Engineering an antibody Fv against a DUF5071 protein

The target is a DUF5071 domain-containing protein from Bacillales. Its binding site is formed mostly by helices, with some adjoining loops, and mixes aromatic side chains with acidic and basic ones.

Target sequence: MDHLREYLPKDKHDFESVAVLKGLEREKITELIPNLLEWLRDMNWPIAAEIARLLLRYPEEVIPHLWMVLRSGDEIWKYWCLEYLVGELPRIHFLVFKEELERIANQPTRGEELEEVHSAARRVLEFFGTN

Starting Fv: VH: DVQLQESGPSLVKPSQTLSLTCSVTGDSIKRLLLSWIRKFPGNRLEYMGFVGNPENVFYNPSLKSRISITRDTSKNQYYLDLNSVTTEDTATYYCANDQLHYWGQGTLVTVSA VL: DIVLTQSPATLSVTPGNSVSLSCRASQSIYNFLHWYQQKSHESPRLLIKYASNLLSGIPSRFSGSGSGTDFTLSINSVETEDFGMYFCQQSDTEPWTFGGGTKLEIK

All structures and binding outcomes here are computed predictions, and none comes from an experiment. Residues are numbered sequentially along each chain, not by an antibody scheme. Antibody residues are marked VH or VL, and unmarked residues belong to the target. Each round modifies the incumbent, the best design so far, and is judged against it.

Round 1 tests VH D27N/R31N, which is predicted to diminish binding. VH D27 originally forms a salt bridge with R122, and VH R31 forms one with E115 while lying against Y79 and W80. The neutral asparagines keep the aromatic contact and hydrogen-bond to Y79, but this apparently cannot repay the loss of both bridges and of the bonds from VH S28 to E116 and R123.

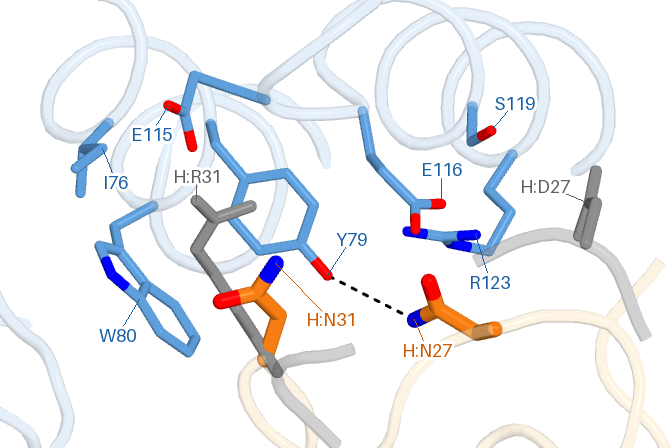
VH D27N/R31N near Y79, W80 and E115, with old side chains in gray, new ones in orange and target residues in blue. Dashes in these pictures mark polar contacts in a single prediction; the discussion ignores those that don't recur across predictions.

In round 2, VH L33H/VL W96Y scores above the starting design and becomes the incumbent. VH L33 rests against W80, whereas histidine also reaches M43 and hydrogen-bonds to N44 and Y84. VL W96 only grazes R53, whereas tyrosine hydrogen-bonds to it. Both new rings offer polar groups to polar neighbors, so either could account for the gain.

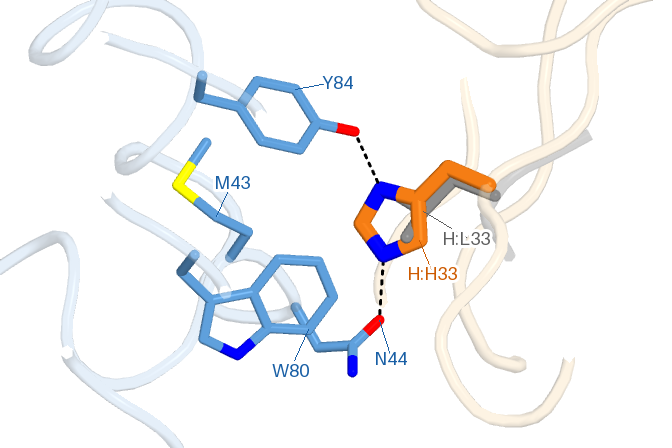
VH L33H among M43, N44, W80 and Y84.

Round 3 introduces VH K30Y/VL Y30N/F32W and is predicted to bind far worse. Tyrosine abandons the contacts of VH K30, including a salt bridge with E115, and the short asparagine scarcely reaches R57, against which VL Y30 lay. VL W32 trades L56 for K22 and L54. Losses on both chains probably outweigh that new packing.

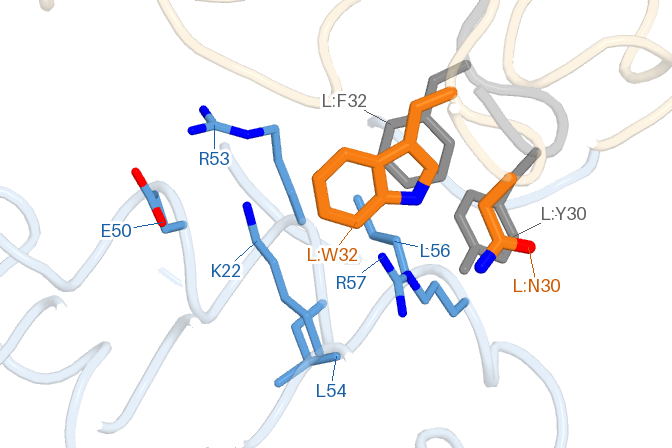
VL Y30N/F32W beside K22, R53, L54, L56 and R57.

The round 4 variant, VH I29V/VL Y30Q/Y96N, is inferior by the score. VH position 29 stays marginal to the interface. VL Q30 still touches R57 but lacks the tyrosine's hydrogen bond, VL N96 lets go of R53, and VH K30 loses its bridge to E115. Any of these polar losses may contribute.

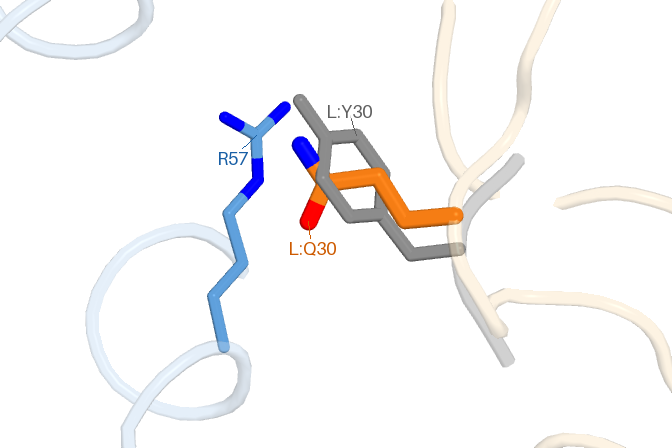
VL Y30Q next to R57.

Round 5 makes VH H33N/Q99N/VL E94N, which is expected to reduce affinity sharply. VH H33 had fitted among M43, N44 and W80, VH Q99 had bonded to the E83 backbone while touching Y84, and VL E94 had paired with R53. The asparagines make only glancing contacts, suggesting that polarity is of little use without sufficient reach.

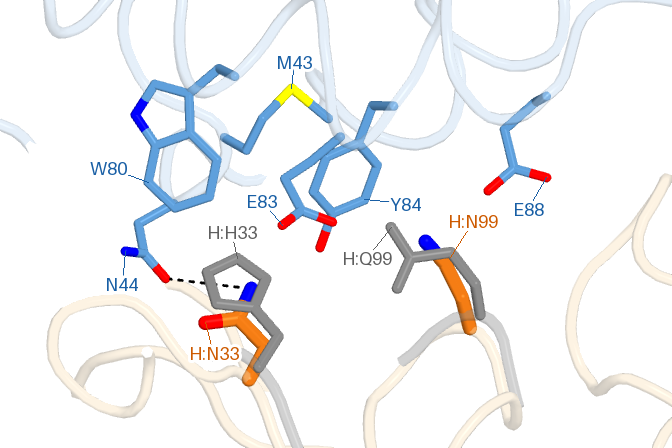
VH H33N/Q99N with M43, N44, W80, E83 and Y84.

With VH H33K/VL Y96N, round 6 scores about level with the incumbent, which stays. Lysine preserves the histidine's packing against W80 and bonds to the M43 backbone instead of N44 and Y84. The bond from VL Y96 to R53 disappears, as do salt bridges from VL D92 and VL E94. The contacts do not explain why this costs so little.

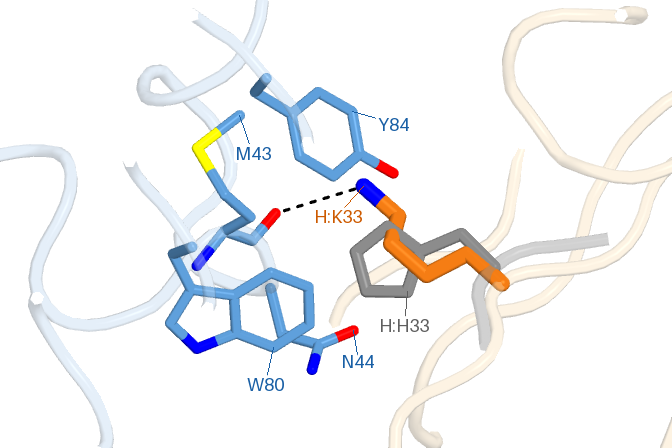
VH H33K among M43, N44, W80 and Y84.

Round 7 combines VH D98Q/VL L55I/S91T/E94Q and is predicted to boost binding. VH Q98 and VL I55 retain their predecessors' contacts with Y84 and F127, respectively. VL Q94 gives up a salt bridge to R53, but VL T91 gains a backbone hydrogen bond to that arginine, VL Y96 settles against it, and VL L46 meets F127. A closer overall fit may be responsible, and all four substitutions carry forward.

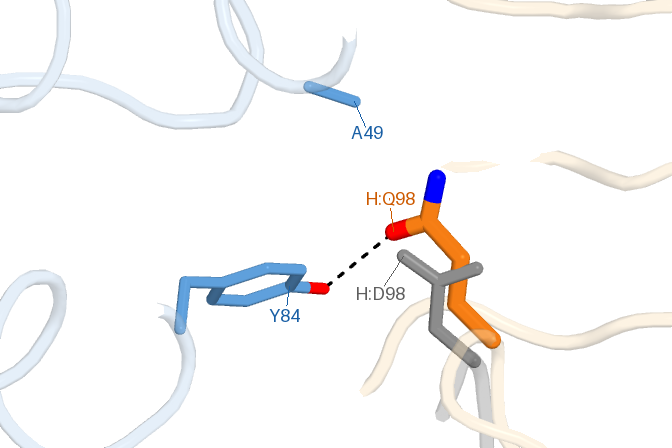
VH D98Q beside A49 and Y84.

In round 8, VH K30Y/Y102E scores far below the new incumbent. VH K30 had leaned on E116 and VH Y102 had brushed R123, but neither replacement holds a contact. VH S28 also loses its bond to E116, and VH D27, though now paired with R123, sits near that glutamate, where like charges may repel.

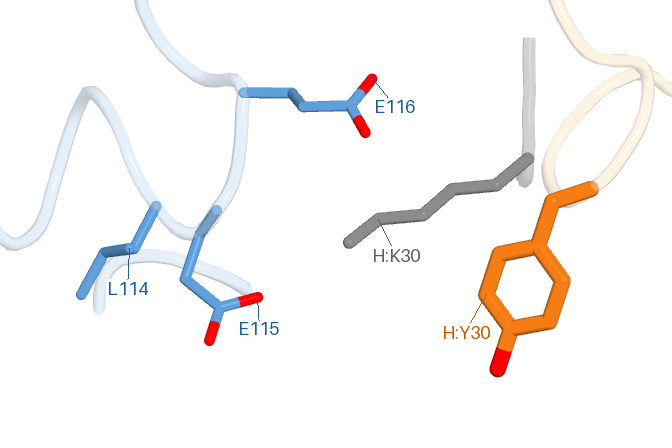
VH K30Y near L114, E115 and E116.

Round 9 tries VL K49L/I55W, which is expected to reduce affinity. The framework residue VL K49 pairs with E88 and touches F127, while leucine can only rest against E88. Tryptophan extends the isoleucine's F127 contact to G87 and E88, but VL L46 loses F127. Surrounding a carboxylate with nonpolar groups while removing its partner is a plausible penalty.

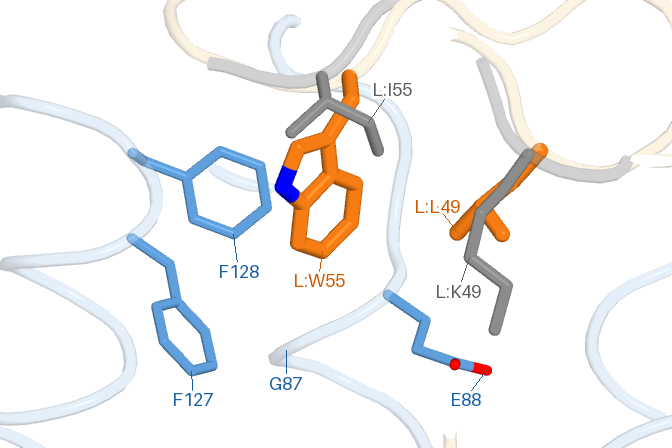
VL K49L/I55W near G87, E88, F127 and F128, with the old binder superimposed on the new pose.

For round 10, VH Q99K/VL F32E is predicted to bind worse. Lysine keeps the glutamine's contacts and adds a salt bridge to E83. Glutamate exchanges the phenylalanine's packing against L56 and R57 for bridges to R53 and R57. These pairings look favorable and do not explain the result, although VH Q98 loses packing against Y84 and VL S56 loses a backbone bond to F127.

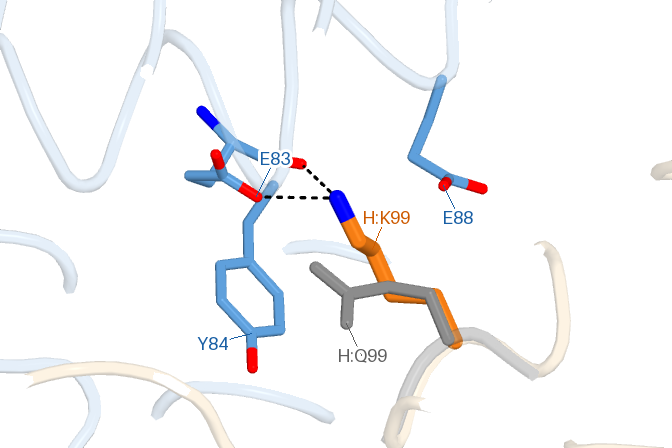
VH Q99K beside E83, Y84 and E88.

Round 11, VH D27S/VL F32R/Y96T, is far inferior by the score. Serine forfeits the links from VH D27 to S119, R122 and R123, and threonine loses the hold of VL Y96 on R53. VL R32 replaces aromatic packing with bonds to the target backbone, but brings a probably unwelcome positive charge near R53 and R57.

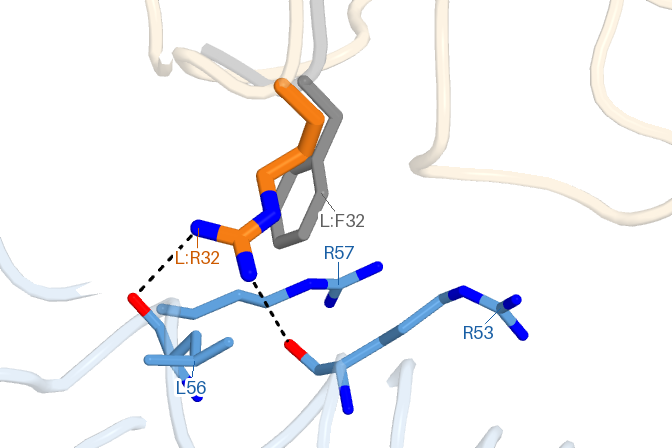
VL F32R with R53, L56 and R57.

In round 12, VH H33K/VL Y30A/I55M/Y96W is predicted to diminish binding greatly. VH K33 behaves as in round 6, and VL M55 maintains contact with F127. Suspicion therefore falls more on VL A30, too small to reach R57 as tyrosine did, and VL W96, which touches R53 without the tyrosine's hydrogen bond.

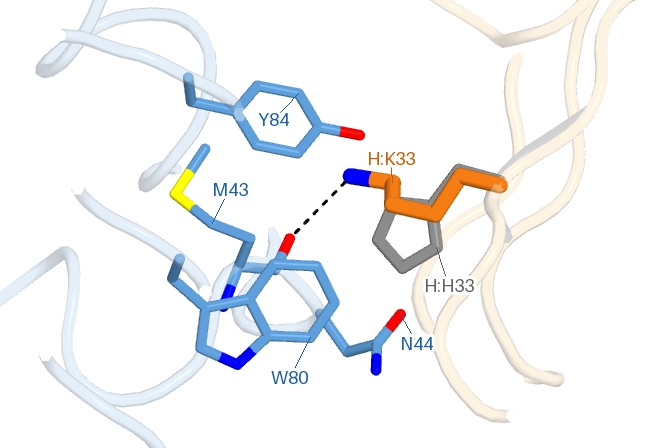
VH H33K in relation to M43, N44, W80 and Y84.

Round 13 brings VH Q99G/VL Y96E and scores far below the incumbent. Glycine removes the side chain that bonded to the E83 backbone and lay against Y84, and may also loosen the loop. VL E96 replaces the tyrosine's packing and hydrogen bond with a salt bridge to R53, which does not rescue the pair.

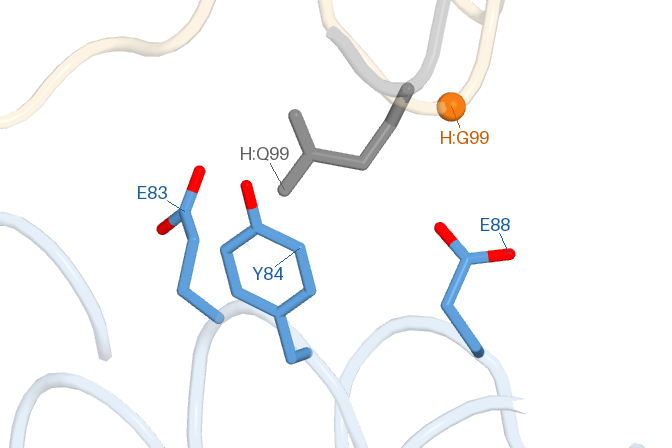
VH Q99G near E83, Y84 and E88.

The round 14 substitutions, VH R31F/E55P, are expected to reduce affinity severely. They remove the charges with which VH R31 pairs with E115 and VH E55 pairs with K12. Those losses are a plausible cause, but the variant cannot be placed reliably on the target, so its contacts are unknown.

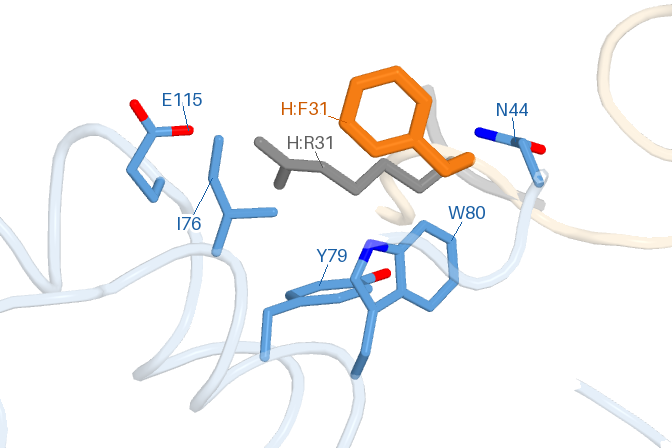
VH R31F with Y79, W80 and E115.

Round 15 tests VH R31S/Y102L, which is predicted to bind far worse. Again no dependable complex emerges. VH Y102 only skims R123 in the incumbent, whereas VH R31 spans Y79, W80 and E115, so shrinking the arginine to serine is the likelier cause.

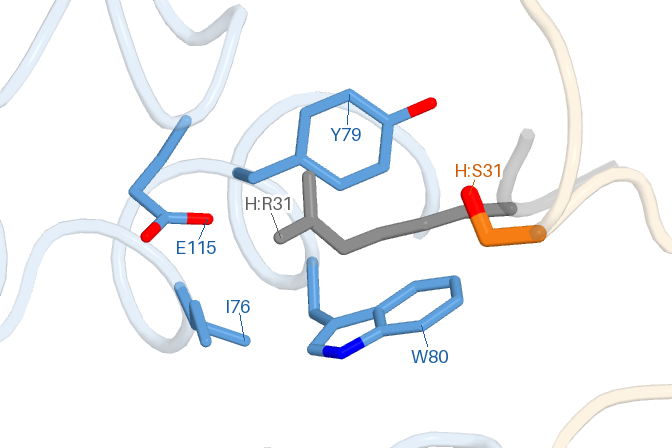
VH R31S near Y79, W80 and E115, with the variant superimposed on the earlier design's pose.

In round 16, VL F32E/A51T/P95L is expected to enhance affinity and becomes the incumbent. Where phenylalanine packed against R53, L56 and R57, glutamate forms salt bridges with both arginines, while VL Y50 picks up L56. VL positions 51 and 95 make no lasting target contact before or after, though they may shape their loops. Charge pairing is an attractive explanation, but VL F32E also appears in the lower-scoring round 10, so the accompanying substitutions evidently matter.

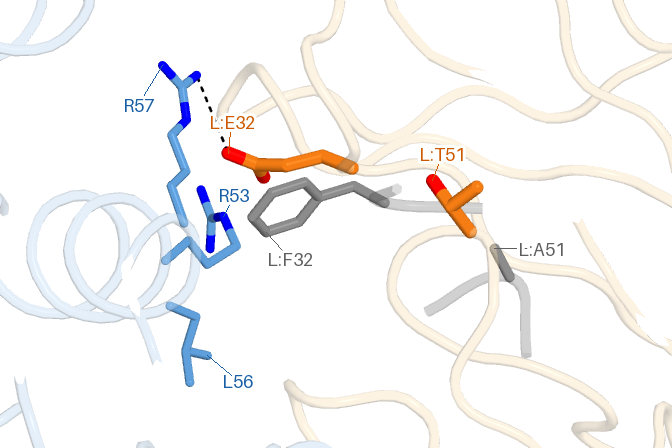
VL F32E/A51T shown with R53, L56 and R57.

The best design overall carries VH L33H/D98Q and VL F32E/A51T/L55I/S91T/E94Q/P95L/W96Y. It is predicted to bind far better than the starting Fv, and its interface is modelled with confidence.

Final Fv: VH: DVQLQESGPSLVKPSQTLSLTCSVTGDSIKRLHLSWIRKFPGNRLEYMGFVGNPENVFYNPSLKSRISITRDTSKNQYYLDLNSVTTEDTATYYCANQQLHYWGQGTLVTVSA VL: DIVLTQSPATLSVTPGNSVSLSCRASQSIYNELHWYQQKSHESPRLLIKYTSNLISGIPSRFSGSGSGTDFTLSINSVETEDFGMYFCQQTDTQLYTFGGGTKLEIK

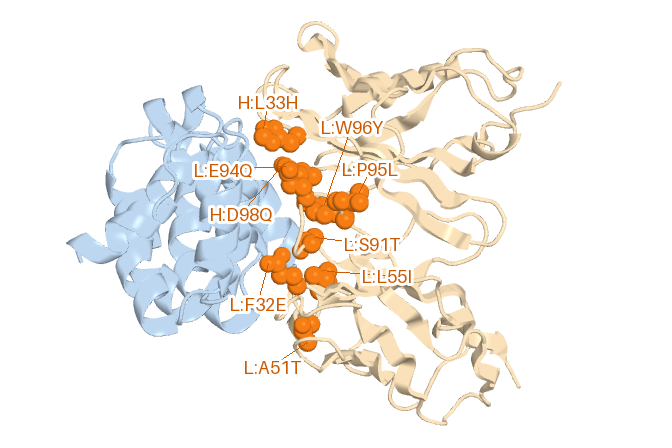
The final complex, with the target in pale blue, the Fv in pale orange and side chains that differ from the start as orange spheres.

Because the substitutions come in groups, preferences at single positions remain inferences. On VH, the predictions favor side chains that both pack and make polar bonds: arginine at 31 for Y79, W80 and E115, histidine at 33 for M43, N44 and W80, and glutamines at 98 and 99 for Y84 and the E83 backbone. Lysine may be tolerable at VH 33. Acidic VH D27 and VH E55 supply partners for R123 and K12.

On VL, the predictions favor surrounding R53 and R57 with tyrosines at 30 and 96, acids at 32 and 92, and threonine at 91. They also favor VL K49 opposite E88, with aliphatic VL L46 and VL I55 against F127. They disfavor combinations that replace VH R31, VH Q99 or VL Y30, put tyrosine at VH 30 or arginine at VL 32, or strip E88 of its lysine partner. A new salt bridge does not guarantee better predicted binding, and the favored designs keep packing and hydrogen bonds around their charge pairs.